# Editing a minibinder against a Limosilactobacillus head-tail connector protein

Target, a head-tail connector protein or one domain of it: MADEQQISTEDMLDYLNLDETPENKAVVDVTLKASQSWLQSAINENLSASVLNADDDYITAVKALASAMFYDRTLANGVPLGVKMLITILQGRYDKWPNNQNIKDSDTKPTNSKM

Starting binder, 72 residues: SAELERFRAELEEARDSPEAHERVIEEVRRSSALSPLQREMFVALGRNAESLEEGVETQIAFLDLLIPWAAQ

This is the structural model for those sequences.
């Protein structure tokens, strides 16, 4: 279990430099879950959590979105640009997952635009 | 807002009914009480949950985060 990258509520509190109060834990817990669930659906709703949690770009996107949501609960400024860029990358990476776990064999470059 | 409070109450009633849960999701999809992004997050929490109970509980927690902030 030491190699799992799933971000915990405690890890996120540390990332945000917040005290581990019950109030902070409750807000971070739900913003983290909402960010993870939304990103999973935006990337590929058929992916397992274990696949995504092994991807550093996904973890980065989760942290960025949860941080934005913690400080701006309505997300009035929308999804951060860095998160949108990561979503595009991750969508390409997992385009045919899990029907075909060889997404790396599937060239993710827009080869049909060159060929 | 009163609409978010209603959704929360409807989720409580949906704990043992997948059909009722889907009705709440569809009501939320059409609701202006949440932003488009908040609606998408609500839907994702329900669809990506491993059980009806987990989905309902997490969606209630999500609404509880929003209710003190909701305008009107």
């Amino acid at each position: 279990m030491a190699d799992e990258q799933q971000i915990s509520t405690e890890d996120m509190l540390d990332y945000l430099n917040l005290d581990e109060t019950p109030e902070n834990k409750a807000v971070v817990d739900v913003t983290l879950k909402a960010s993870q669930s939304w990103l999973q659906s935006a990337i590929n709703e058929n992916l397992s959590a274990s696949v995504l949690n092994a991807d550093d770009d996904y973890i980065t996107a989760v942290k960025a979105l949860a941080s934005a949501m913690f400080y701006d609960r309505t997300l009035a400024n929308g999804v951060p640009l860095g998160v949108k860029m990561l979503i595009t990358i991750l969508q390409g990476r997992y385009d045919k997952w899990p029907n075909n776990q060889n997404i790396k064999d599937s060239d993710t470059k827009p080869t049909n635009s060159k060929m | 807002s009163a609409e978010l409070e209603r959704f929360r109450a409807e989720l409580e009633e949906a704990r043992d009914s997948p059909e009722a849960h889907e009705r709440v999701i569809e009501e939320v999809r059409r609701s202006s009480a949440l932003s488009p992004l908040q609606r998408e997050m609500f839907v994702a929490l329900g669809r990506n949950a491993e059980s009806l109970e987990e989905g309902v509980e997490t969606q209630i927690a999500f609404l509880d985060l929003l209710i003190p902030w909701a305008a009107q």

The target's site combined helical residues, including Val27, Val30, Ala34, Ser37, Trp38 and Met69, with a loop bearing Arg73, Thr74, Leu75, Gly78 and Val79. The binder faced it with helices 3 and 4. Every structure and binding effect here was computed, not measured. Each round edited the template, meaning the best design so far.

## Helix 3 and the supporting helices

Round 1 was L37A/Q38R/E40S. Binder Leu37 lay against target Trp38, Leu75 and Val79, while Gln38 grazed target Thr74 and Glu40 hydrogen-bonded to target Trp38. The prediction was that the edits greatly weakened binding. No reliable placement emerged, possibly because alanine left the hydrophobic patch uncovered.

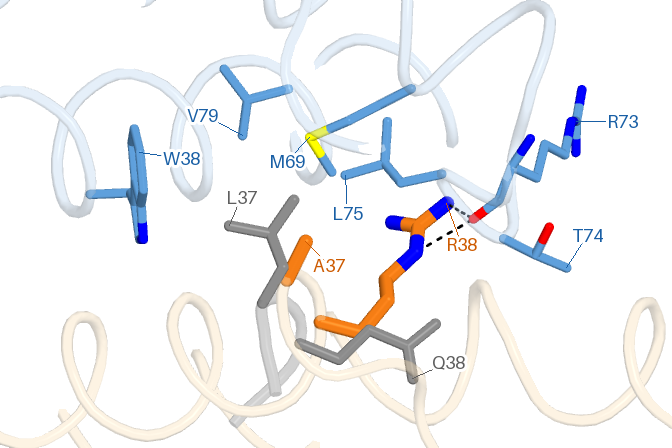
L37A and Q38R near target Trp38, Thr74 and Leu75, with old side chains gray, new ones orange and target residues blue. Throughout, dashed lines are the polar contacts of just the one model drawn; the description keeps to bonds found in a majority of the models.

Round 2 tried E40S alone, replacing the hydrogen-bond partner of target Trp38. The computed call was better, and E40S entered the template. Serine only brushed Trp38, so that bond seemed dispensable; perhaps a carboxylate was costly beside a hydrophobic patch. Round 1's loss now pointed toward its other edits.

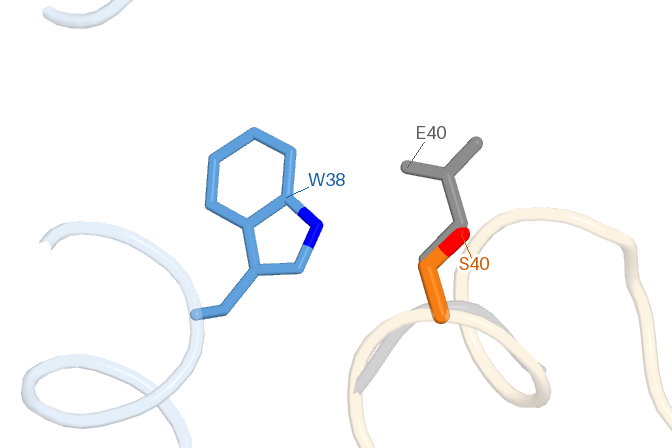
E40S beside target Trp38.

Round 3 made F7I in helix 1, where binder Phe7 had no lasting target contact. The variant was predicted to be neither stronger nor weaker than the template, and was not kept. Isoleucine also stayed clear of the target.

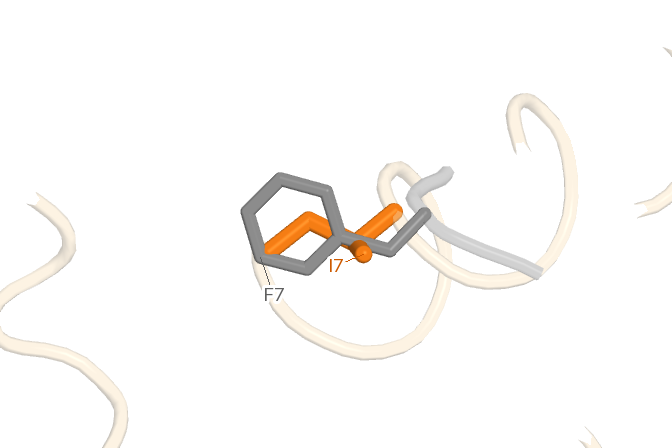
F7I, with no target residue close enough to draw.

Round 4 was L37Y/M41E/A44W. Binder Leu37 covered target Trp38, Leu75, Gly78 and Val79; Met41 nestled among target Trp38, Leu65, Met69 and Leu75; Ala44 met target Ser37. The model said the interface became far weaker, and it found no dependable arrangement. Burying glutamate among hydrophobic residues was a likely cost, though either aromatic could also have crowded the site.

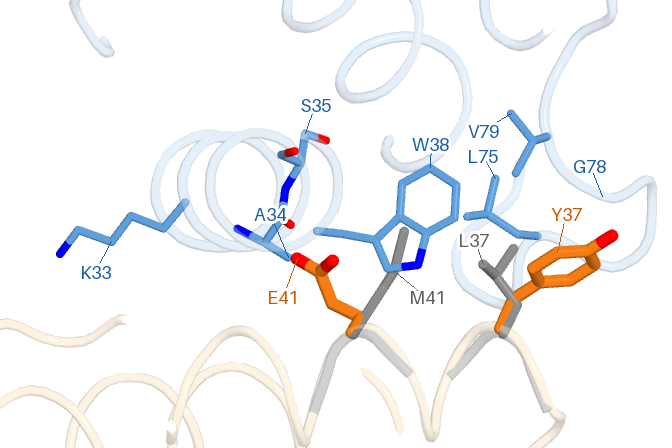
M41E and L37Y laid onto the earlier design's pose, near target Ala34, Trp38 and Leu75.

Round 5 was L37D/Q38E/N48D. Binder Leu37 held its hydrophobic patch, while Gln38 and Asn48 hydrogen-bonded to the backbones of target Thr74 and Ser37, respectively. The forecast was much weaker binding, and the complex's geometry was uncertain. Carboxylates are costly to bury and cannot donate hydrogen bonds as amides do, so any of these edits could have hurt.

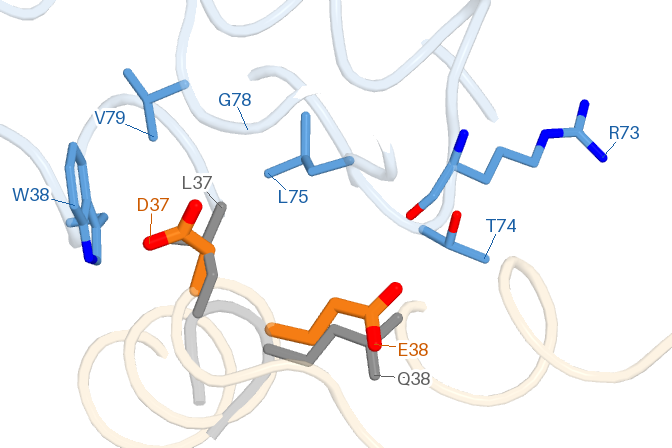
L37D and Q38E near target Trp38, Thr74 and Leu75.

Round 6 was V28L/L37A/N48R. Binder Val28 was off the interface, Leu37 sat against target Trp38 and the loop, and Asn48 bonded to target Ser37's backbone. The predicted call was far worse, with no trustworthy docking. L37A was again a suspect, but so was the long, charged arginine.

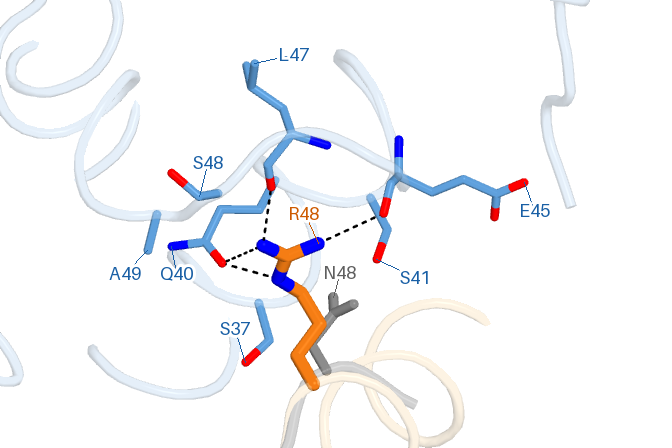
N48R near target Ser37, Gln40 and Ser41.

Round 7 made S51D in a binder loop, where serine had no persistent target contact. The variant was modelled as binding about as well as the template, which stayed. Aspartate found no partner either, probably explaining the indifference.

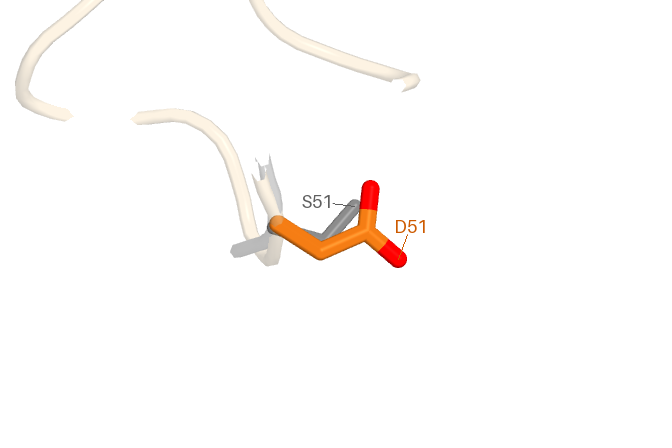
S51D, with no target residue near enough to show.

## Helix 4 and the target's valines

Round 8 was Q38H/F62L/L65F. Binder Gln38 bonded to target Thr74's backbone, Phe62 touched target Ala34, and Leu65 rested on target Val27, Val30 and Arg73. The model said the interface remained about as strong, so the edits were dropped. His38 bonded to target Arg73's backbone and leaned on Thr74, Leu62 met target Val30, and Phe65 additionally reached target Thr31 and Met69. Broader contact brought no net gain, perhaps because the edits offset one another.

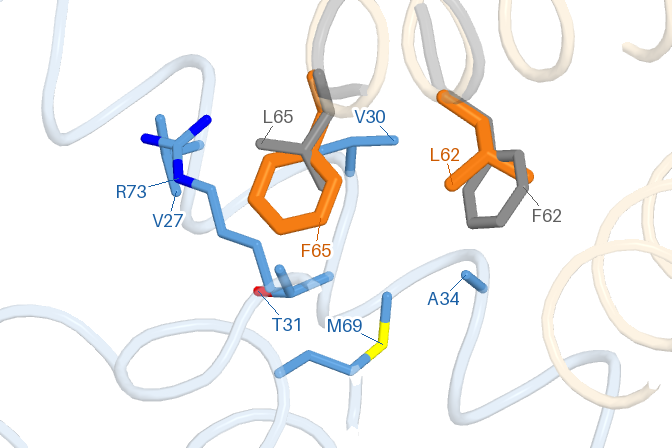
L65F and F62L near target Val27, Val30, Ala34 and Arg73.

Round 9 was L45F/A61L/L65F. Binder Leu45 lay on target Lys33 and Ala34, Ala61 on target Val30, and Leu65 on target Val27, Val30 and Arg73. The expectation was sharply weakened binding, and no convincing complex formed. Since L65F had been tolerated in round 8, crowding from the other enlargements, or all three together, seemed likelier.

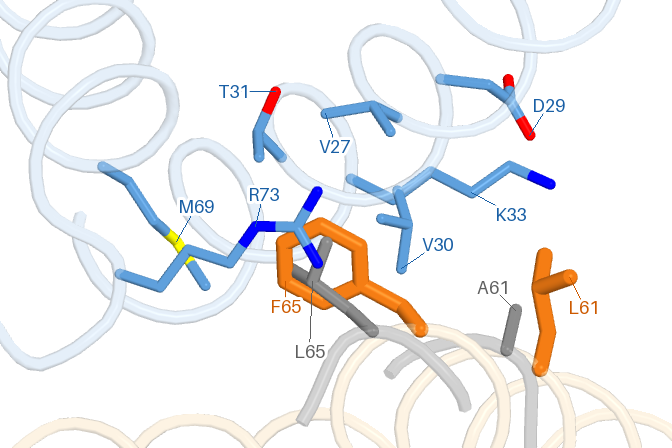
L65F and A61L near target Val27, Val30 and Lys33.

Round 10 was M41T/T58Q/L65I. Binder Met41 filled the hollow between target Trp38, Leu65, Met69 and Leu75, Thr58 touched target Lys33, and binder Leu65 met the target's valines and Arg73. The computed verdict was far worse. Thr41 reached only target Ala34 and Trp38, Gln58 skimmed the surface, and Ile65 lost target Arg73. Binder Arg47's salt bridge to target Glu45 also vanished. An underfilled hollow was a plausible, unisolated cause.

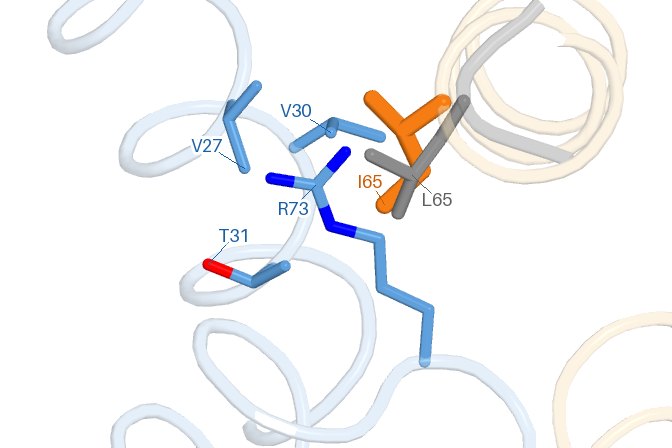
L65I near target Val27, Val30 and Arg73.

Round 11 was N48D/A61L/W69Q. Binder Asn48 bonded to target Ser37's backbone, Ala61 met target Val30, and Trp69 brushed target Arg73. This variant was predicted to be the weaker binder. Asp48 still bonded to Ser37 and Leu61 still met Val30, but Gln69 lost touch with the target, and binder Thr58 left target Lys33. The extra bulk at 61 may have nudged helix 4 away.

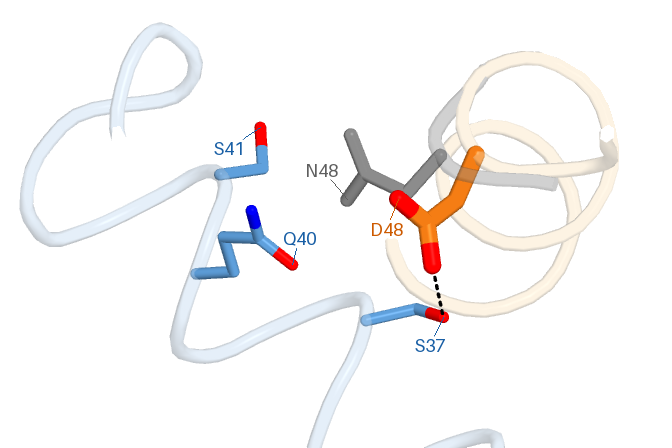
N48D near target Ser37, Gln40 and Ser41.

## The rim of the interface

Round 12 was H21R/R47K/P68A. Binder Arg47 formed a salt bridge with target Glu45, while His21 and Pro68 made no regular target contact. The model said the interface became much stronger, and all three edits joined the template. Lys47 kept the bridge, and Arg21 and Ala68 stayed off the target. Elsewhere, binder Ser35 gained a bond to target Thr74's backbone, Gln38 switched to target Arg73's backbone, Met41 reached target Ala34, and Ala61 left target Val30. The edited residues' contacts did not explain the gain; removing proline may have steadied helix 4.

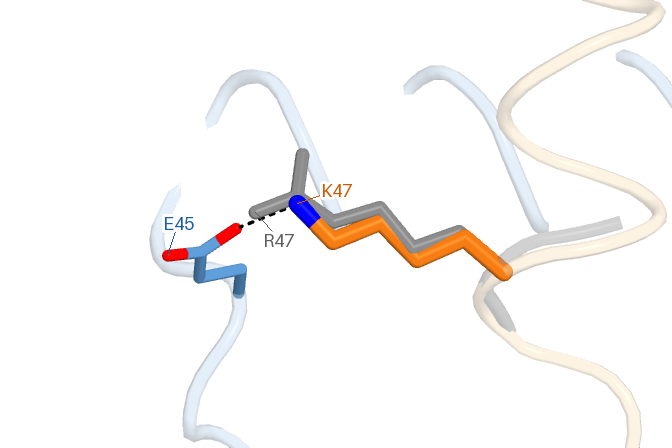
R47K beside target Glu45.

Round 13 was S17D/Q38L/T58A. Binder Ser17 was away from the target, Gln38 bonded to target Arg73's backbone, and Thr58 touched target Lys33. The prediction was strengthened binding, and these edits were also carried forward. Leu38 settled against target Thr74 and Leu75, and binder Leu37 picked up target Gly78; Asp17 and Ala58 made no lasting contact. Extending the hydrophobic patch plausibly outweighed the lost hydrogen bond, though Q38L was never tested alone.

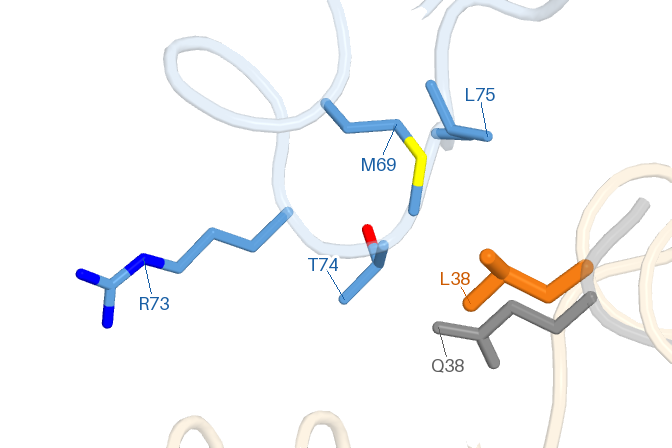
Q38L near target Arg73, Thr74 and Leu75.

## The patch around target Trp38 and Leu75

Round 14 was L37Y/S40W/E53I. Binder Leu37 covered target Trp38, Leu75, Gly78 and Val79, Ser40 grazed target Trp38, and Glu53 was off the interface. The modelled call was worse. Tyr37 kept leucine's partners, Trp40 met target Trp38, Ser41 and Ala42, and Ile53 touched nothing on the target. However, binder Leu38, Ala44 and Trp69 lost target Leu75, Trp38 and Met69, respectively, suggesting that the large rings propped the surfaces apart.

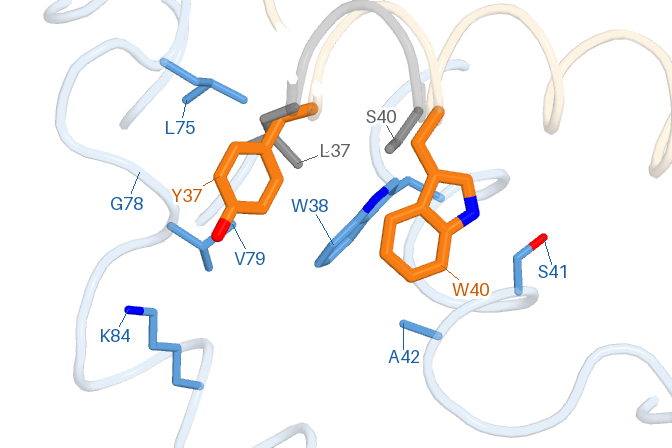
L37Y and S40W near target Trp38, Ser41 and Leu75.

Round 15 was L37H/K47G/L52I. Binder Leu37 occupied the same patch, Lys47 paired with target Glu45, and Leu52 had no stable target contact. The variant was expected to bind more weakly than the template. His37 retained only target Leu75, Gly47 lost the salt bridge, and Ile52 remained off the interface. Poorer hydrophobic cover, the missing charge and glycine's tendency to loosen helices could each have contributed.

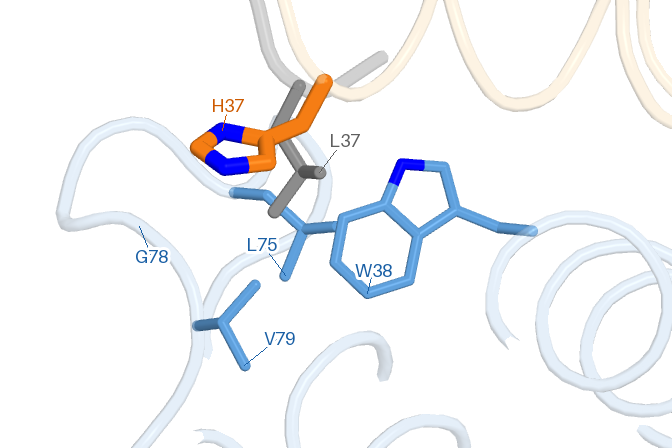
L37H near target Trp38, Leu75 and Val79.

Round 16 was P18D/L37V/E50S. Binder Leu37 again spanned target Trp38 and the loop, while Pro18 and Glu50 lay outside the interface. The model said binding stayed about the same, so the template stood. Asp18 and Ser50 found no partners. Val37 gave up target Trp38 but held Leu75, Gly78 and Val79, suggesting that a smaller aliphatic side chain could suffice.

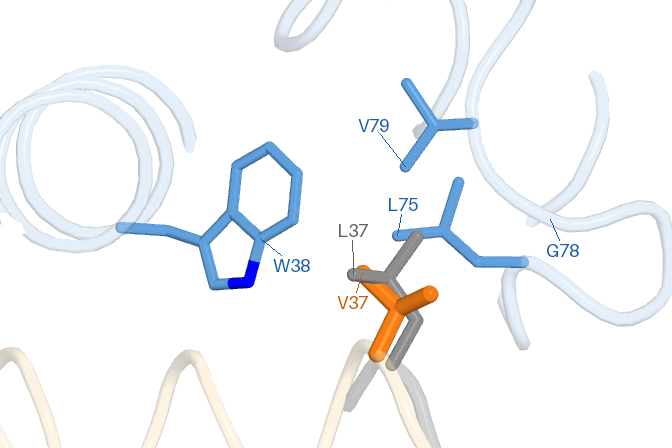
L37V near target Trp38, Leu75, Gly78 and Val79.

## What the target wanted

The best design came from round 13 and carried S17D/H21R/Q38L/E40S/R47K/T58A/P68A. It was predicted to bind far better than the start, with a confidently modelled interface.

Final binder: SAELERFRAELEEARDDPEARERVIEEVRRSSALSPLLRSMFVALGKNAESLEEGVEAQIAFLDLLIAWAAQ

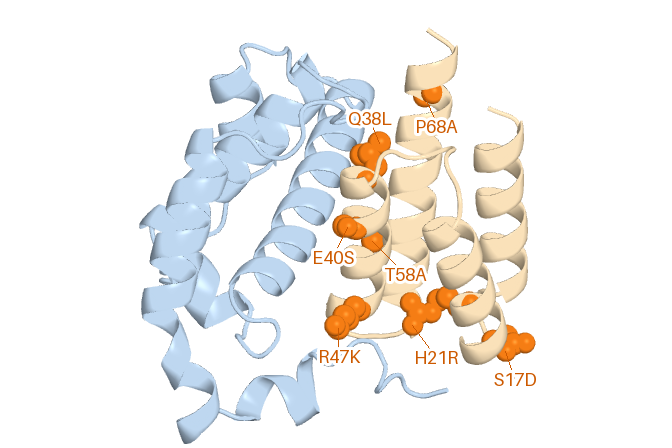
The final complex, with the target pale blue, the binder pale orange and side chains that differ from the start as orange spheres.

The predictions favored a hydrophobic center on binder helix 3: leucine or valine at 37 and leucine at 38 against the target loop, with the long, flexible Met41 reaching between target Trp38, Met69 and Leu75. Serine was preferred to glutamate at 40, and Ala44 and Leu45 lay along the target helix near Ser37.

Around that center, the favored design used binder Asn48 to hydrogen-bond with target Ser37 and Ser41, a positive residue at 47 for target Glu45, and Ser35 for target Thr74's backbone. On binder helix 4, hydrophobic Phe62, Leu65 and Trp69 covered target Val27, Val30 and their neighbors, with alanine at 68.

The predictions disfavored designs with alanine, aspartate, histidine or tyrosine at binder position 37, polar residues at 41, replacements for Asn48, or added bulk at 40, 44, 45 or 61. Each of these came bundled with other edits, so they were warnings rather than proven individual penalties.